Reading nanobody substitutions against a hemerythrin-like protein

The target, a hemerythrin-like domain-containing protein from Micromonosporaceae, possibly one domain of it: MEAFQTIVSPDIVDVLRAEHLRIRQLCDDVRDQKRGALAALRHAVHLHQLGESAVAHPAVRNSGPAGDAIARACQAQGAELERTVTELERRGFDDGLAAVNRALLDHVTRQERDEFPLLRRHVSTQRLHMMSGTMHDVRVMAG

The starting nanobody: EVQLVESGGGVVQPGGSLRLSCVASRILDGLNLMAWYRQTPGNQRDWLATIINEDRRLYADSVKGRFTVSRDNAKNTVYLQMNSLRPEDTALYYCRDLLNQYWGQGTLVTVSS

Predicted starting complex, target first:
Amino acid sequence: MEAFQTIVSPDIVDVLRAEHLRIRQLCDDVRDQKRGALAALRHAVHLHQLGESAVAHPAVRNSGPAGDAIARACQAQGAELERTVTELERRGFDDGLAAVNRALLDHVTRQERDEFPLLRRHVSTQRLHMMSGTMHDVRVMAG
Amino acid sequence: EVQLVESGGGVVQPGGSLRLSCVASRILDGLNLMAWYRQTPGNQRDWLATIINEDRRLYADSVKGRFTVSRDNAKNTVYLQMNSLRPEDTALYYCRDLLNQYWGQGTLVTVSS
Repeated sequence: MEAFQTIVSPDIVDVLRAEHLRIRQLCDDVRDQKRGALAALRHAVHLHQLGESAVAHPAVRNSGPAGDAIARACQAQGAELERTVTELERRGFDDGLAAVNRALLDHVTRQERDEFPLLRRHVSTQRLHMMSGTMHDVRVMAG
Repeated sequence: EVQLVESGGGVVQPGGSLRLSCVASRILDGLNLMAWYRQTPGNQRDWLATIINEDRRLYADSVKGRFTVSRDNAKNTVYLQMNSLRPEDTALYYCRDLLNQYWGQGTLVTVSS
């Protein structure tokens, strides 16, 4: 097919889905006690939630009352995910990791089934691509 | 079509303060993701501060502790409070709607004796 210039760059949904896969892999790395995995997991979850809160959830809320409810639910599940990661060591790896895995499953399932399709339906293709750039910029600003 | 209009720039002595305002000509997505930049001649625009929703504020190291970004949704306005101004803060200051990618026209701040 076409060269780089004609292939559509990842939009914000593509980026967030890839982050879901990476976060899942990092959870497996923590389970397997790989060096640095927990720090990487904390960082990835933090940036994931920051990006969603700054860019994705507001756009979905603006789609109407149904979108508002979906975005609020996804935001709450994302906050729960971040909380479980923060508390992982305190609860012990077995119980802490089980809590993280459940929170991740809940968040990913809700977003991919409900939030992301609405985002693509409500927001133009051009704006979805601009939003991925904006999310990157906000993450850089946050350090 | 949306326009962002900055105001409040002027001439001030080192150590002084100014408050810049950025008014949207119509309601944007609740002003949820707004930023301030500045530009000196021959340079790229430098990011200064970002306000996210009601409660999260991010600052560049060069202005942290001296500048404060805030928002008044009733007035459709974002502010940049600049304290302890230095000659190197002399620049054209812009607000930006990061979510919708709109820029204001800029307001000039000059810090000199």

The site lies on the target's helices. Target L50, A54, V55, V138, M141 and A142 offer a nonpolar surface, met by binder L33, W47, I52, R56, L58, L98 and L99. Target N62, R127 and T134 make polar contacts with binder D29, N100 and Q101. Residues are numbered sequentially along each chain, not by an antibody scheme.

All structures and binding effects here are inferred by computation, not observed. Each variant is made from the best design so far, the incumbent, and compared with it.

The first substitution is L to Y at position 58, in CDR2, where the leucine rests against target M141 and A142. This variant is predicted to leave the binder far less able to bind the target. No reliable placement emerges for it. Tyrosine's long ring and hydroxyl may be hard to accommodate on this nonpolar patch.

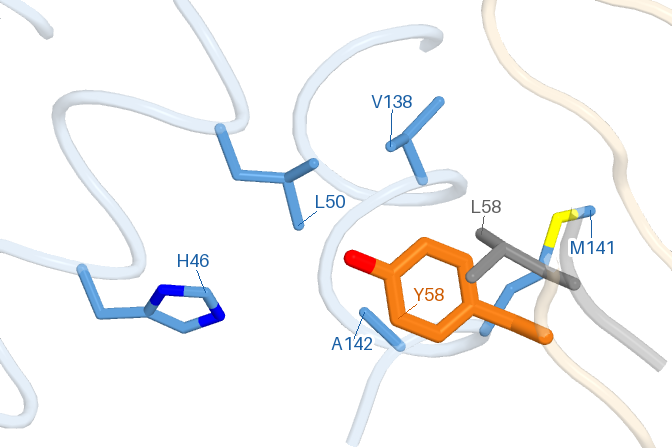
L to Y at binder position 58 near target L50, M141 and A142, with the old side chain gray, the new one orange and target residues blue. The close-ups each come from a single predicted structure, whose polar contacts are dashed; the discussion ignores those that don't recur across predictions.

The next variant combines L to P at position 58 with L to I at position 98, in CDR3. Both leucines touch target M141. The computed binding call is a large loss, and the docking becomes uncertain. Proline restricts the backbone and isoleucine moves a branch closer to it, so either could disturb the fit around M141.

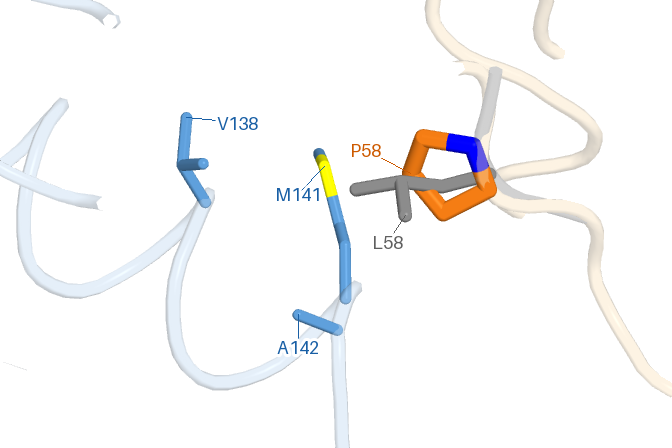
L to P at position 58, overlaid on the earlier design's pose, with target V138, M141 and A142.

T to Y at position 50 changes a CDR2 threonine that only grazes target M141. Interaction with the target is expected to be strongly disfavoured. The binder has no dependable position on the site. A light contact need not mean spare room, and the ring may crowd its neighbours.

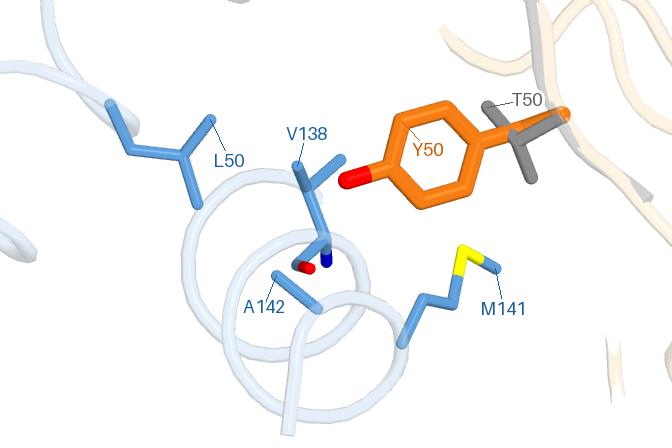
T to Y at position 50, overlaid on the earlier design's pose, with target L50, V138 and M141.

I to N at position 52, in CDR2, comes with L to R at position 98. The isoleucine lies against target A54 and the leucine against target M141. Set against the incumbent, this variant is a much weaker binder in prediction, with no settled arrangement. Both substitutions put polar groups where hydrocarbon met hydrocarbon, a plausible cost, though their shares cannot be separated.

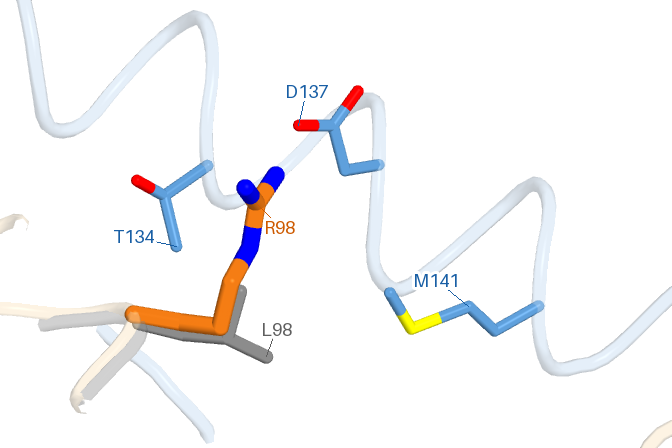
L to R at position 98, overlaid on the earlier design's pose, with target T134, D137 and M141.

L to Q at position 98 alters that same contact with target M141 on its own. The modelled binder is left far less able to bind, and its placement is unreliable. Glutamine is close to leucine in size, but its amide needs hydrogen-bond partners that methionine supplies poorly. This suggests that nonpolar character matters here.

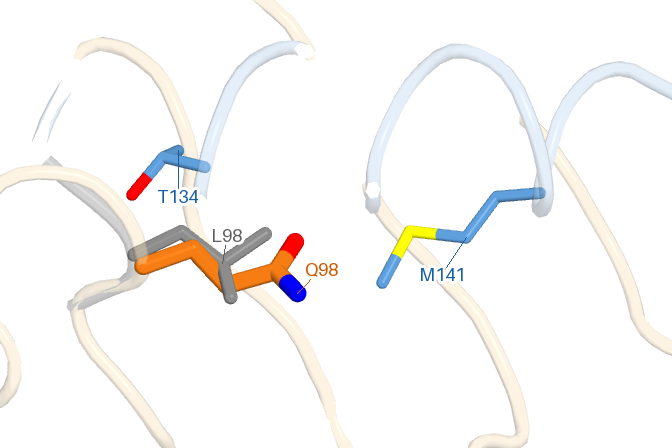
L to Q at position 98, overlaid on the earlier design's pose, with target T134 and M141.

Another variant pairs I to F at position 52 with N to I at position 100, in CDR3. The isoleucine touches target A54, and the asparagine hydrogen-bonds to target R127. The predicted call is a large loss, with no trustworthy complex. The ring may be too bulky, and an isoleucine side chain cannot make the hydrogen bond. Either could be responsible.

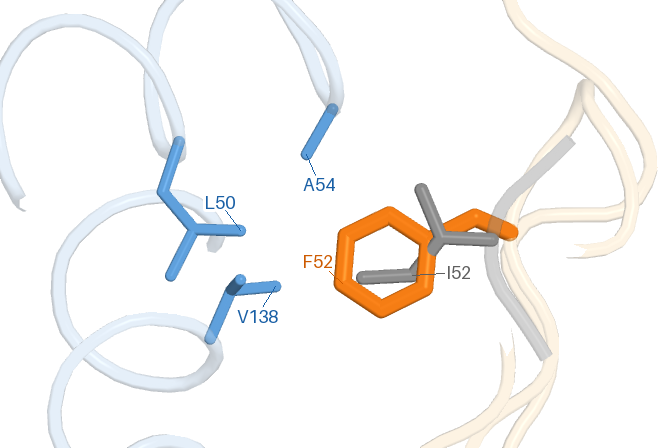
L50, A54 and V138 of the target around I to F at binder position 52.

L to T at position 28 changes a CDR1 leucine that has no lasting contact with the target. Interaction is expected to be essentially unaffected. The threonine also stays clear of the target, which probably explains the tolerance. The starting design remains the incumbent.

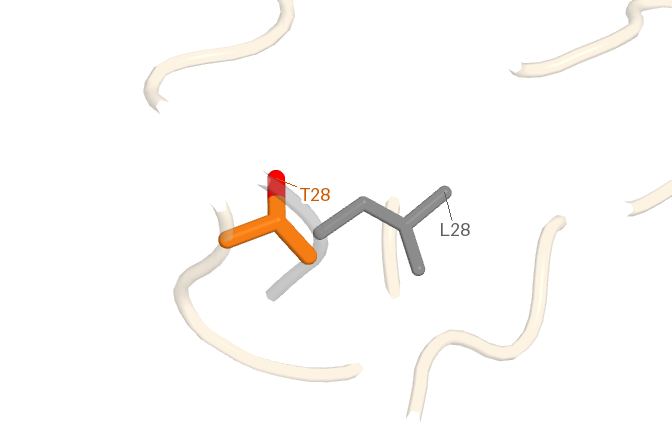
L to T at position 28, with no target residue near enough to draw.

I to V at position 52 shortens the side chain that meets target A54. The variant is computed to be about equivalent to the incumbent. Valine keeps that contact and also touches target L50. It preserves isoleucine's branched, nonpolar character, apparently enough here, but brings no advantage and is not kept.

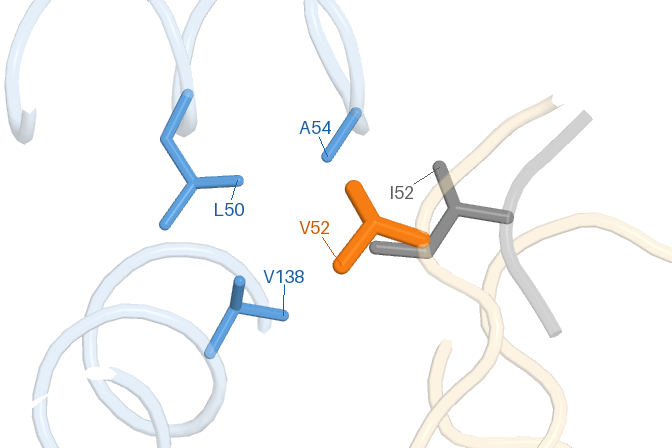
I to V at position 52, with target L50, A54 and V138.

N to Y at position 53 enlarges a CDR2 residue that only brushes target S53, P58 and R61. The binder is predicted to be about as able to bind as before. The tyrosine lies against target R61 and Q75, and binder I52 now reaches target S53. There is evidently room for a ring in the model, but the added contacts bring no clear benefit, and the incumbent stays.

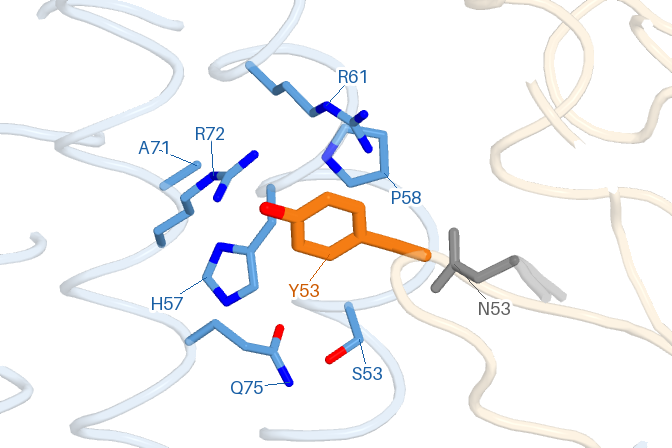
N to Y at binder position 53, with target S53, P58, R61 and Q75.

T to V at position 50 replaces a hydroxyl with a methyl in the threonine that skims target M141. The computed call is a loss, and the binder's placement is uncertain. The contacts do not explain this. Since a near match in shape suffers as well as the much larger tyrosine, threonine's hydroxyl may help organise the binder itself.

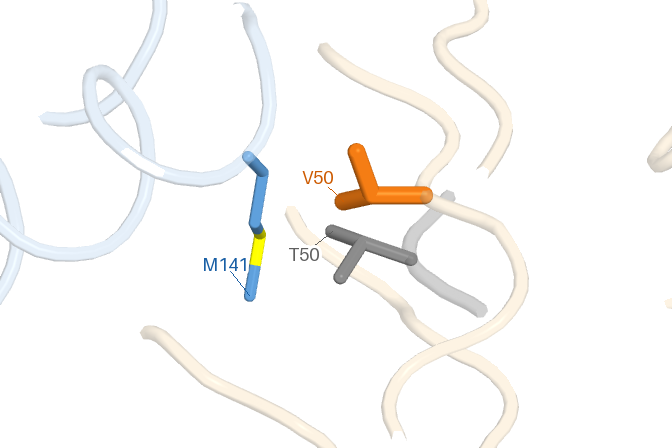
T to V at position 50, with target M141.

N to W at position 53 replaces the asparagine lightly touching target S53, P58 and R61. Interaction with the target is predicted to be favoured. The tryptophan spreads across target H57, P58, R61, A71, R72 and Q75, and binder I52 gains contact with target S53. Its double ring probably covers this surface more fully than tyrosine did, including the hydrocarbon stems of the arginines. This variant becomes the incumbent.

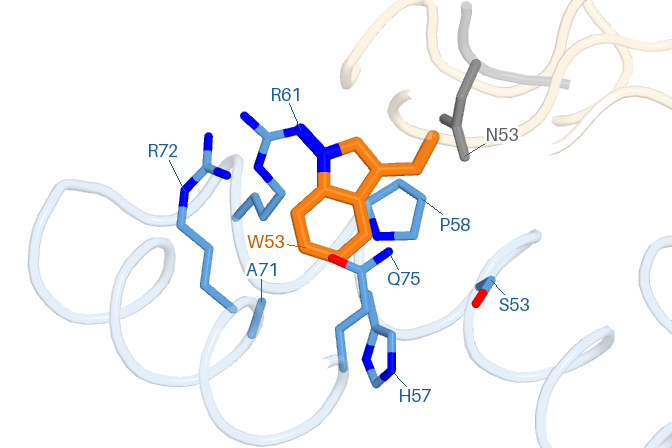
N to W at binder position 53, with target H57, P58, R61, A71, R72 and Q75.

L to N at position 58 changes a leucine that, in the new incumbent, sits against target L50 and A142. The variant is modelled as a much weaker binder and finds no reliable fit. Asparagine has roughly leucine's outline, so the likely problem is a polar amide among nonpolar neighbours.

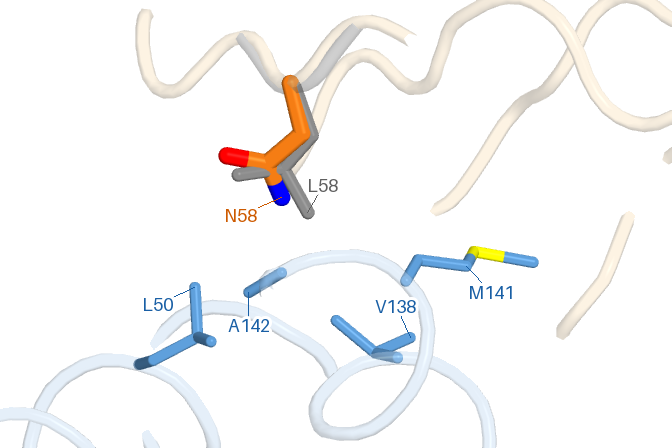
L to N at position 58, overlaid on the earlier design's pose, with target L50, M141 and A142.

G to N at position 30, in CDR1, is combined with L to V at position 58. The glycine makes no consistent target contact, while the leucine meets target L50 and A142. The pair is predicted to leave the binder far less able to bind, and the docking is doubtful. Valine may be too short, or the loop may need glycine's flexibility. Neither substitution is tested alone.

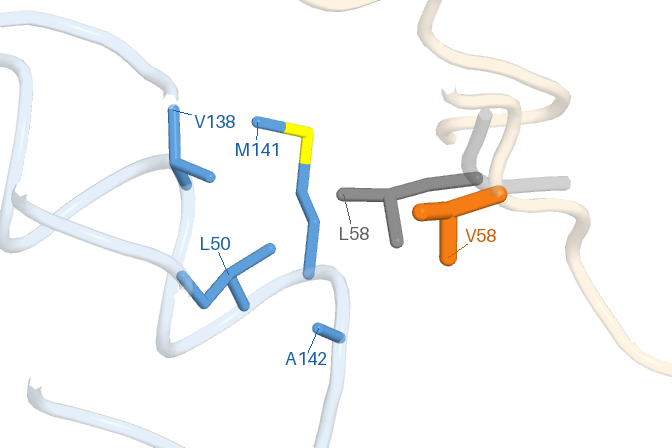
L to V at position 58, with target L50, M141 and A142.

L to S at position 58 again alters the contact with target L50 and A142. The predicted call is a large loss, with no dependable placement. Serine is both small and polar, so it probably leaves the patch uncovered.

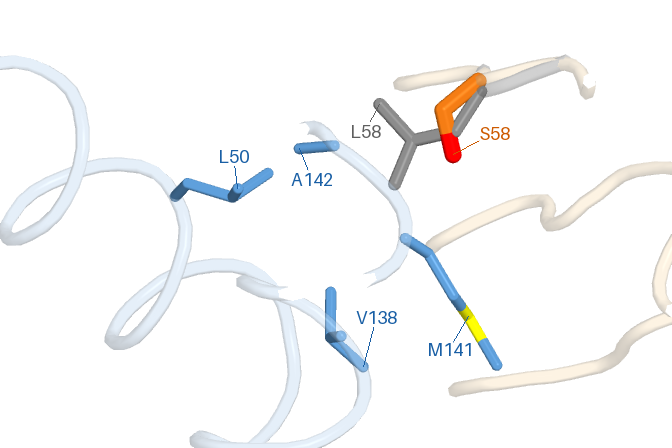
L to S at position 58, overlaid on the earlier design's pose, with target L50, M141 and A142.

L to I at position 58 rearranges the branching of the side chain beside target L50 and A142. Interaction is expected to be about unchanged. Isoleucine touches target M141 and A142, and binder D29 gains contact with target N62. Among the replacements tried here, only this one keeps both leucine's size and its nonpolar character, which likely explains the tolerance. The incumbent retains L58.

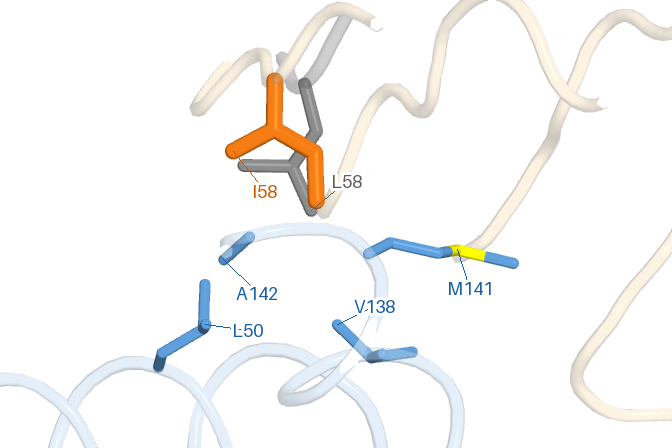
L to I at position 58, with target L50, M141 and A142.

N to D at position 32 changes a CDR1 asparagine resting on target P58. Against the incumbent, this variant is a stronger binder in prediction. Aspartate keeps the proline contact and forms a salt bridge with target R61. The shape barely changes, so the new negative charge is the likely source of the gain. The incumbent now carries D32 and W53.

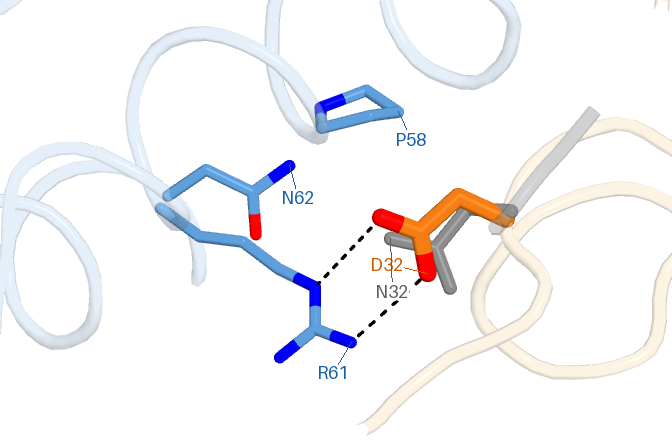
N to D at position 32, with target P58, R61 and N62.

D to G at position 32 comes with W to G at position 53. The aspartate touches target P58 and pairs with R61, and the tryptophan covers target H57, R61, A71, R72 and Q75. The binder is computed to be far less able to bind. Binder G32 only grazes target P58, G53 makes no lasting contact, and binder L58 loses target L50. Removing the salt bridge and the ring together probably accounts for the drop, in unknown proportions.

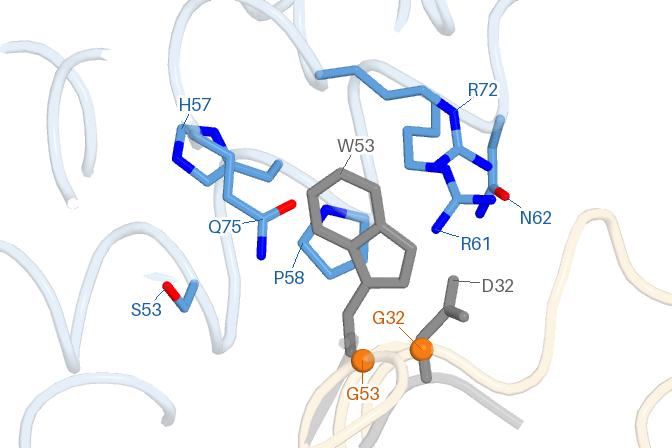
W to G at position 53 and D to G at position 32, with target H57, P58, R61, R72 and Q75.

W to Y at position 53 is paired with E to D at position 54, also in CDR2. The tryptophan covers target H57, R61, A71, R72 and Q75, and the glutamate forms a salt bridge with target R72. The predicted call is a gain. Binder Y53 lies against target H57, P58 and Q75, while binder D54 gives up the salt bridge to nestle against target S53 and Q75, hydrogen-bonding to both. Elsewhere, binder D29 touches target N62, binder T50 target M141, and binder L99 target P58.

The smaller pair may let the loop seat more closely. Tyrosine made no clear difference in the starting design, so its value may depend on its neighbours, but neither substitution is isolated here. Both are carried forward.

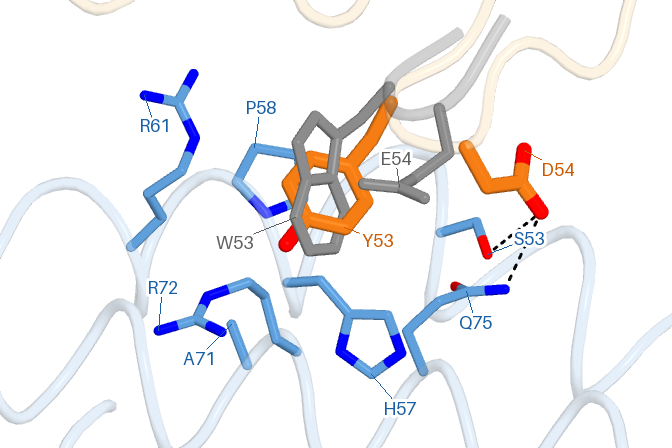
W to Y at position 53 and E to D at position 54, with target S53, H57, P58, R72 and Q75.

This variant is the best overall, with a confidently modelled interface and far better predicted binding than the start. It differs by N to D at position 32, N to Y at position 53 and E to D at position 54.

Its sequence: EVQLVESGGGVVQPGGSLRLSCVASRILDGLDLMAWYRQTPGNQRDWLATIIYDDRRLYADSVKGRFTVSRDNAKNTVYLQMNSLRPEDTALYYCRDLLNQYWGQGTLVTVSS

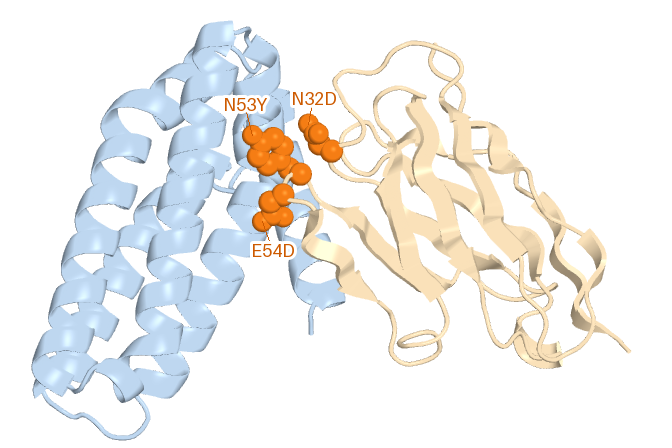
The whole final complex, with the target pale blue, the binder pale orange and the side chains that differ from the start as orange spheres.

The predictions favour preserving the nonpolar contacts around target A54 and M141. Binder position 58 suits leucine or isoleucine, position 52 isoleucine or valine, and position 98 its leucine. Position 50 does best with threonine. Binder L33, W47, R56 and L99 also line the modelled interface, and N100 hydrogen-bonds to target R127, but their individual importance is untested.

The predicted gains lie beside that patch, around target H57, P58, R61 and Q75. They favour a negative charge at binder position 32 to meet target R61, and an aromatic ring at position 53: tryptophan beside E54 or, better, tyrosine beside a hydrogen-bonding D54. They argue against polar side chains at positions 58 and 98, tyrosine at 50 or 58, valine at 50, and stripping positions 32 and 53 together to glycine.